Q: The target is the XisI protein from Cyanobacteriota: MDSLERYKQIVMDLLNDYANIPIANEIDIHNEVLFDNTHNRYILLSLGWSKGQRIHHIVMHIDIIDGQVWIQANNTDRLIAEELVEIGIPAKDIVLGLQSPEVRPHTGYGDSHASQQHTPLSA

The starting design is a 91-residue minibinder: SIEKIAPGVYKVIAKDEKVKKALRLLLQQKKNVFVAKKSEDTYLIIARTNEDMIKGLKQLYRLLSKYEDLEEEAIEVLKLTLEAIKEVKKQ

This is the structural model for those sequences.
């Protein structure tokens, strides 16, 4: 299994595992996964109603772009980036997409491959 | 402890593992808020705007307040986080 197919399976398993966790005390709120394997976009949503308020928000949003796993959103109690490293994805292949491009080099995770070609702004 | 050490920079010193986990979660959860680990027990929270700093500090508070059994240091961090939010709002 090549790296792309391995990364896709890891991401889908991670989102499915989280989606199967019951939401305590919120009978009208549900988790839903949306997987686009054509463009490698993986989203976990929480939606429903609580106390008369509409609930509709992203719980996790992970993309695979040019062989890198992009964490675009993590609204869980899980250290997703650290878990991906523990599973065996090199830190350089994990991008904290929610952080600005200028701070990503300082996070201990990767920068995008595309931005590495045109980011000459040091010194 | 939580204290402002420069414009847009708060330093957090804590040995409590729940506080440390909350700071690592903040880096992975909150856009426009950067968290740097300076040493085993020392972290910086960095944001470019007061709005982003307030959002970051509010998230730190929320991450800690969900624990049912915080020890004294983490309770102190909760209290100091609320004071830091008030401090940023006065800017």
């Amino acid at each position: 299994m090549d790296s792309l197919e391995r990364y896709k399976q890891i991401v889908m398993d991670l989102l499915n595992d989280y989606a199967n966790i019951p939401i305590a005390n919120e009978i009208d709120i549900h988790n839903e996964v949306l997987f686009d394997n054509t463009h490698n976009r993986y989203i976990l949503l929480s939606l429903g109603w609580s106390k008369g308020q509409r609930i509709h928000h992203i719980v996790m949003h992970i993309d695979i772009i040019d062989g890198q796993v992009w964490i675009q959103a993590n609204n869980t109690d899980r250290l997703i980036a650290e878990e991906l490293v523990e599973i065996g994805i090199p830190a350089k292949d994990i991008v904290l997409g929610l952080q600005s491009p200028e701070v990503r080099p300082h996070t201990g995770y990767g920068d995008s491959h595309a931005s590495q070609q045109h980011t000459p702004l040091s010194a | 402890s939580i204290e402002k050490i420069a414009p847009g920079v708060y330093k957090v010193i804590a040995k409590d593992e729940k506080v440390k986990k909350a700071l690592r979660l903040l880096l992975q959860q909150k856009k426009n808020v950067f968290v740097a680990k300076k040493s085993e027990d020392t972290y910086l929270i960095i944001a470019r705007t007061n709005e982003d700093m307030i959002k970051g500090l509010k998230q730190l508070y929320r991450l800690l307040s969900k624990y049912e059994d915080l020890e004294e240091e983490a309770i102190e961090v909760l209290k100091l986080t609320l004071e830091a939010i008030k401090e940023v709002k006065k800017q």

A: All structures and outcomes here are computed predictions, with no experimental check behind them.

Q: With the starting design as the template, what does the binder swap K31L do?

A: The modelled interface deteriorates. In the template, K31 sits in a loop and rests against the target's L98. Leucine might seem a natural partner for another leucine, but this variant cannot be placed reliably on the target, so the contacts leave the loss unexplained.

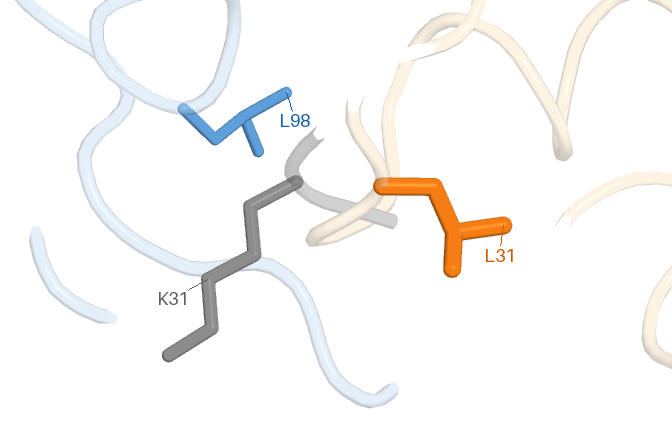
K31L beside the target's L98, with the old side chain in gray, the new one in orange and target residues in blue. Dashes in these pictures mark polar contacts in a single prediction; the text counts only contacts that most of the models share.

Q: What about A6E?

A: The modelled interface stays much the same. Position 6 lies in the binder's first strand, where neither alanine nor glutamate keeps a lasting contact with the target. The swap is not kept.

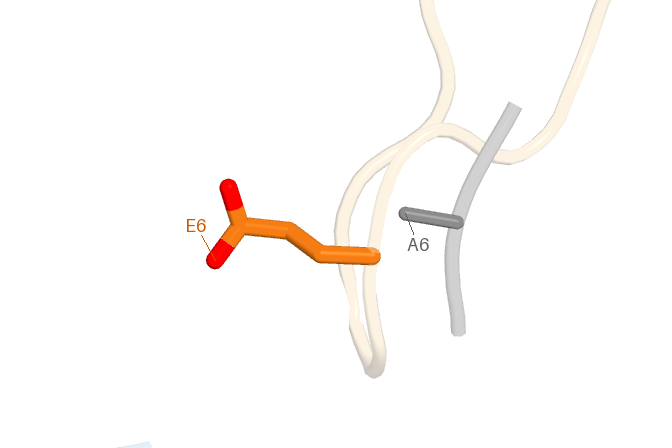
A6E, with no target residue near enough to draw.

Q: How does Q28S fare?

A: It makes the modelled interface deteriorate. From the binder's first helix, Q28 lies against the target's L79 and hydrogen bonds to the backbone of I80 and A81. The variant's placement is uncertain, but serine is probably too short to reach those backbone groups.

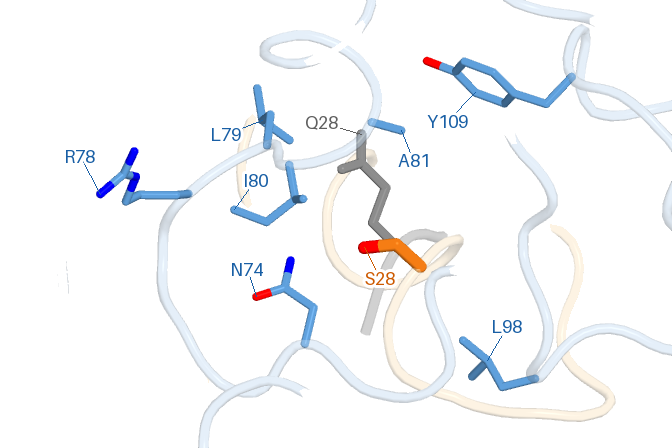
Q28S among the target's N74, R78, L79, I80, A81, L98 and Y109.

Q: And Q28R, at the same position?

A: The modelled interface deteriorates sharply, and no dependable arrangement of the complex emerges. Arginine has the reach, but it is bulkier and charged, and its side chain cannot accept hydrogen bonds as an amide can. Together with serine, it suggests that this site suits both the length and the bonding pattern of glutamine.

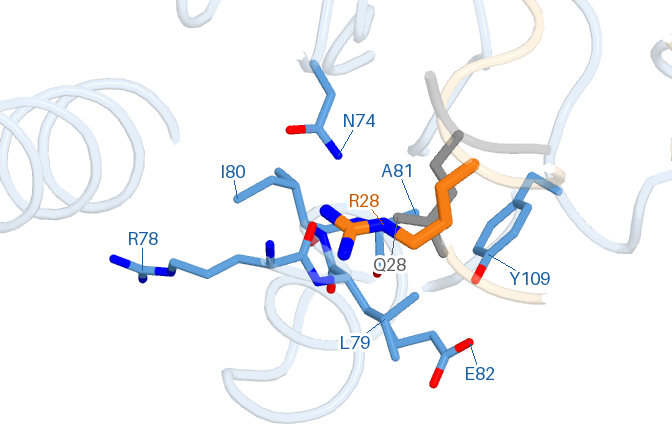
Q28R laid onto the template's pose, near the target's N74, R78, L79, I80, A81, E82 and Y109.

Q: What happens with L25F?

A: There is a large deterioration in the modelled interface. The binder's L25, also in the first helix, nestles against the target loop of D77, R78 and L79. Where phenylalanine would sit is unclear. It is hydrophobic too, but its rigid ring may not fit the space that leucine fills.

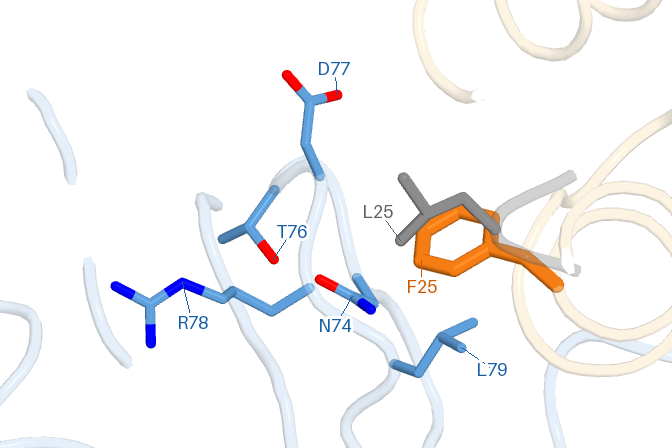
L25F with the target's N74, T76, D77, R78 and L79.

Q: What comes of R24Y?

A: Here the modelled interface deteriorates. R24, in the same binder helix, leans on the target's L79 and forms a salt bridge with E82. The variant offers no trustworthy contacts to compare, but tyrosine has no positive charge, so losing the ion pair is a likely cause.

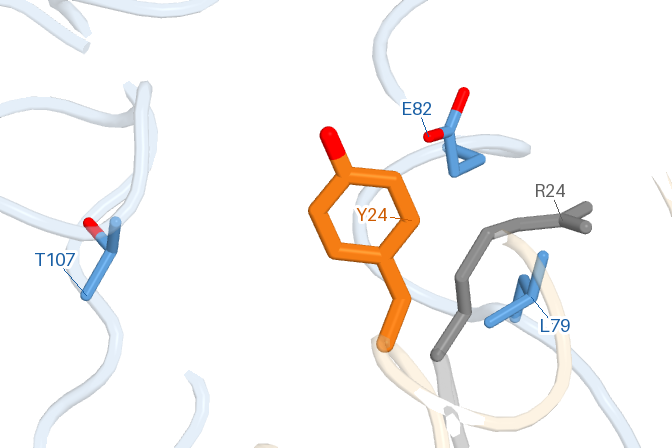
R24Y near the target's L79, E82 and T107.

Q: How about L25S?

A: The modelled interface deteriorates, though less than with phenylalanine. The binding geometry is again unresolved. A small polar serine presumably covers little of the target's D77, R78 and L79, so the two swaps point to a need for a medium-sized hydrophobic side chain. The starting design remains the template.

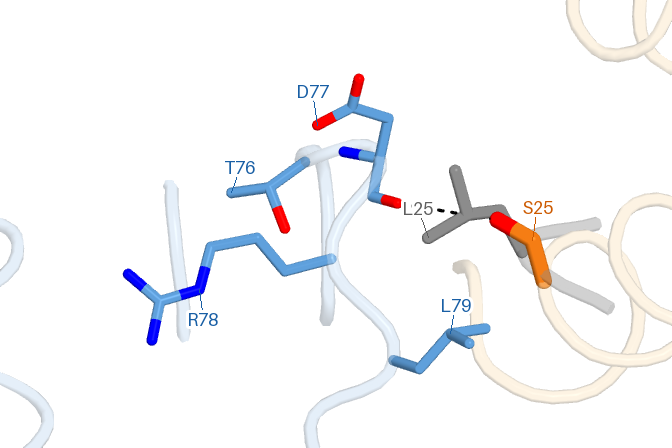
L25S beside the target's T76, D77, R78 and L79.

Q: What does N32K do?

A: It leaves the modelled interface about level. The binder's loop residue N32 only grazes the target's L98 and Q99, and lysine makes no persistent contact. The binder's Q28 gains a hydrogen bond from its backbone to the target's N74, with no net benefit, and the swap is set aside.

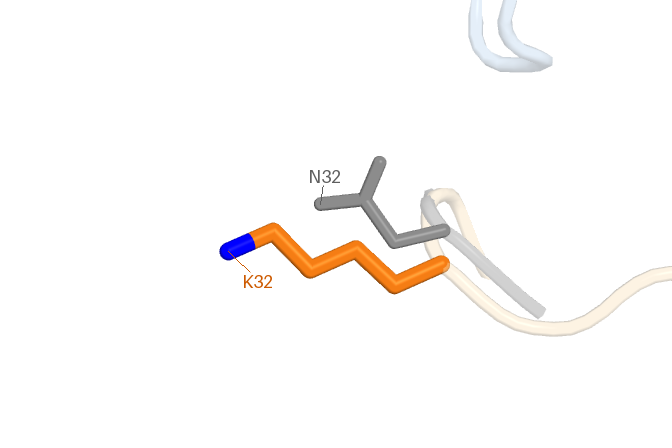
N32K, with no target residue within drawing range.

Q: What if L25F and V33L come together?

A: The modelled interface deteriorates badly. In the template, L25 covers the target loop around R78, while V33, in a binder loop, hydrogen bonds through its backbone to the target's Q99. Neither replacement can be located with confidence. L25F alone causes a large loss and could account for this one, so the effect of V33L is unknown.

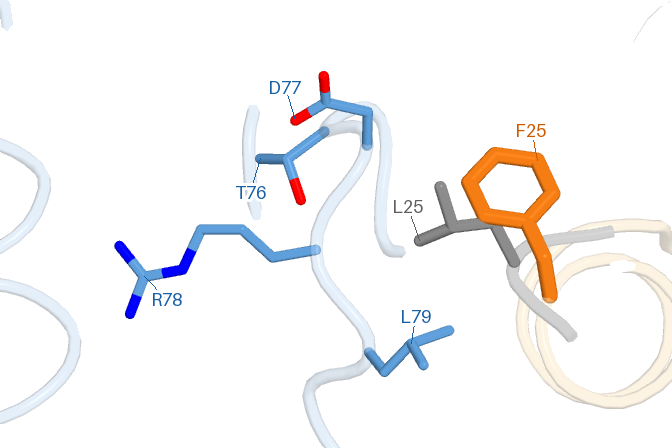
L25F in the double variant, with the target's T76, D77, R78 and L79.

Q: And V33A by itself?

A: The modelled interface holds roughly steady. Alanine loses the backbone hydrogen bond to the target's Q99, and the binder's L27 takes over from its F34 in touching the target's T107. Meanwhile the binder's Q28 adds hydrogen bonds to the target's N74 and E82. These shifts may offset each other, and the template keeps valine.

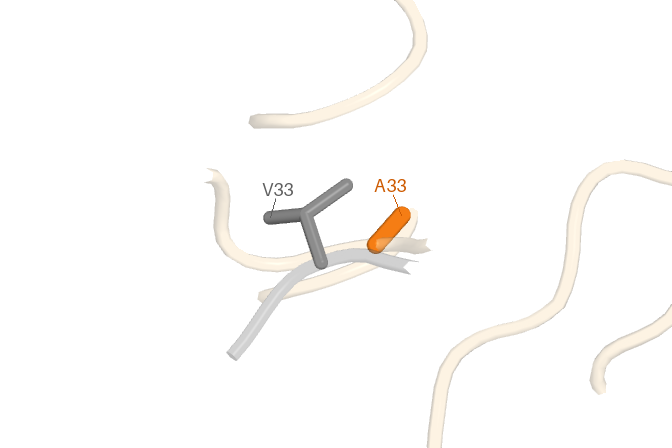
V33A, with no target residue close enough to show.

Q: What is the result of K31P?

A: The modelled interface improves, and this variant becomes the template. Where lysine rests on the target's L98, proline only brushes L98 and Q99, so direct contact does not explain the gain. Proline restricts the backbone and may hold the binder's loop in a suitable shape, which leucine at this position would not do.

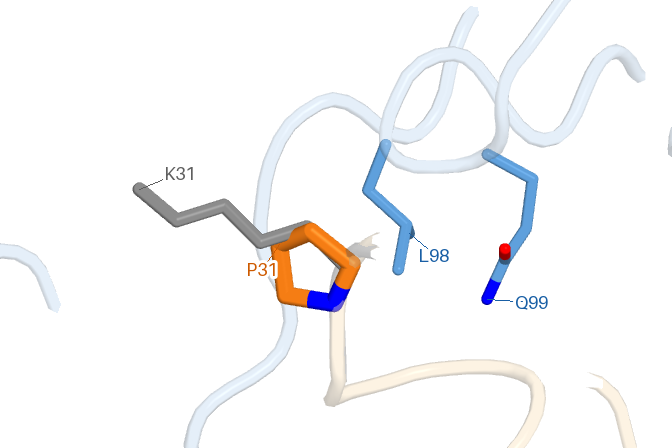
K31P next to the target's L98 and Q99.

Q: On that template, how does Q29S do?

A: It improves the modelled interface and is carried forward. At the end of the binder's first helix, Q29 touches the target's N74 and hydrogen bonds to the backbone of T76. Serine keeps only the N74 contact, and the binder's K21 also loses a hydrogen bond to the backbone of the target's D77.

In exchange, the binder's R24 settles against the target's E82, while the binder's Q28 bonds to that glutamate and, through its backbone, to the target's N74. A smaller side chain may let the helix seat more snugly.

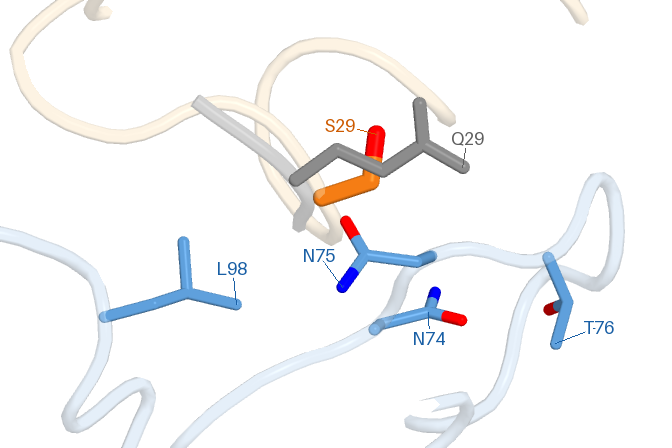
Q29S with the target's N74, N75, T76 and L98.

Q: What about Q28F combined with F34Q?

A: The pair makes the modelled interface deteriorate severely, and neither swap is kept. The template's Q28 touches the target's L79 and A81 and hydrogen bonds with N74, I80, A81 and E82. F34, in the binder's third strand, lies against V103, H106 and T107 on a target helix.

The variant has no reliable docked position. One swap removes an amide and the other an aromatic packing surface, so either could be harmful, and their shares cannot be separated.

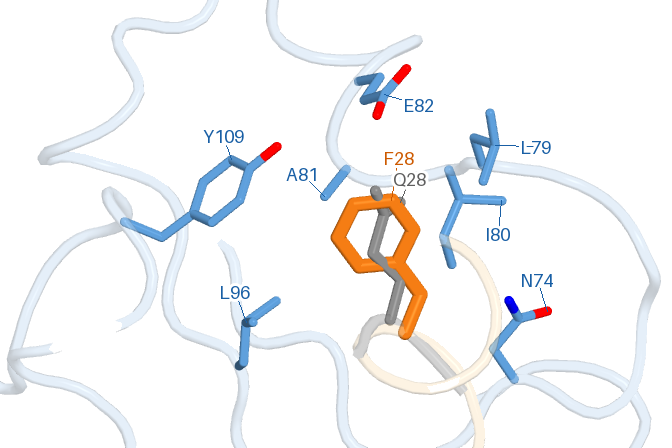
Q28F amid the target's N74, L79, I80, A81, E82, L96 and Y109.

Q: How does A6E with Q59K turn out?

A: The modelled interface improves, and both swaps enter the template. Binder position 6 still has no stable contact with the target. Nor does Q59, in the binder's second helix, but lysine there forms a salt bridge with the target's D77 and a hydrogen bond to the backbone of T76. The backbone of the binder's N32 also gains a bond to the target's Q99.

A positive charge beside an aspartate is a plausible explanation, since A6E alone changes little in the starting design. However, no variant carries Q59K without A6E.

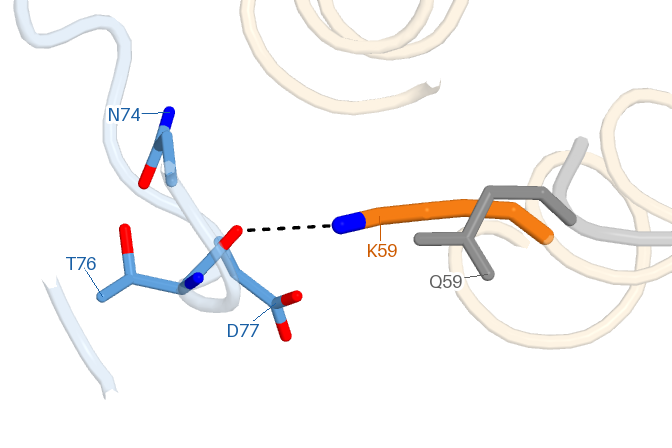
Q59K near the target's N74, T76 and D77.

Q: What does R24A do?

A: The modelled interface deteriorates steeply, so arginine stays. R24 lies along the target's L79 and E82 and pairs with the charge of E82, whereas alanine scarcely reaches either. The binder's Q28 also loses its hydrogen bond to that glutamate, and the binder's L63 comes away from the target's D77. Along with R24Y, this suggests that both reach and charge matter here.

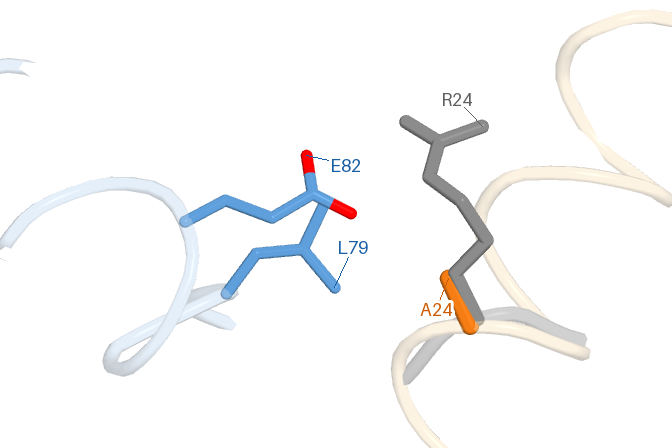
R24A beside the target's L79 and E82.

Q: And L26V?

A: This swap improves the modelled interface and joins the template. Leucine and valine at this position in the binder's first helix both make only glancing contact with the target's Q99. The new contact is elsewhere, a hydrogen bond between the backbones of the binder's N32 and the target's L98. The effect is probably indirect, perhaps through how the helix supports the following loop.

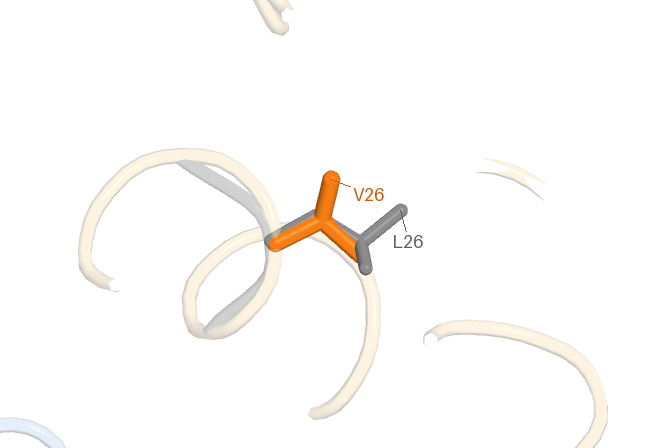
L26V, with no target residue near enough to appear.

Q: Which design is best overall?

A: The one carrying A6E, L26V, Q29S, K31P and Q59K. Its modelled interface is greatly improved over the start and is predicted with confidence.

Its sequence is: SIEKIEPGVYKVIAKDEKVKKALRLVLQSKPNVFVAKKSEDTYLIIARTNEDMIKGLKKLYRLLSKYEDLEEEAIEVLKLTLEAIKEVKKQ

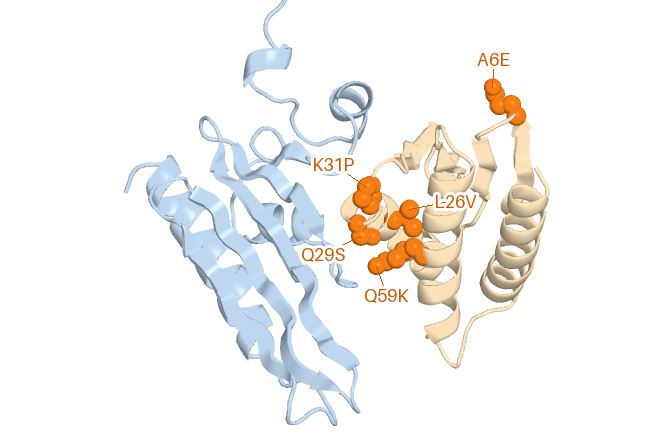
The whole final complex, with the target in pale blue, the binder in pale orange and the side chains that differ from the start as orange spheres.

Q: What does this target want from a binder?

A: The predictions favor a helix laid against the target's stretch from N74 to E82. On that binder helix, they prefer arginine at 24 to pair with the target's E82, leucine at 25 to cover its D77 to L79 loop, and glutamine at 28 to bond with its backbone at I80 and A81. Smaller neighbors, valine at 26 and serine at 29, suit this arrangement.

In the following binder loop they favor proline at 31, with nearby backbone groups bonding to the target's L98 and Q99. The best design also places K59, R62 and K66 around the target's D77 and pairs R48 with the target's E102. Its hydrophobic L27 covers the target's L96, and its F34 the helix around H106, although no variant isolates those roles.

The predictions argue against alanine or tyrosine at binder position 24, serine or phenylalanine at 25, serine or arginine at 28, and leucine at 31.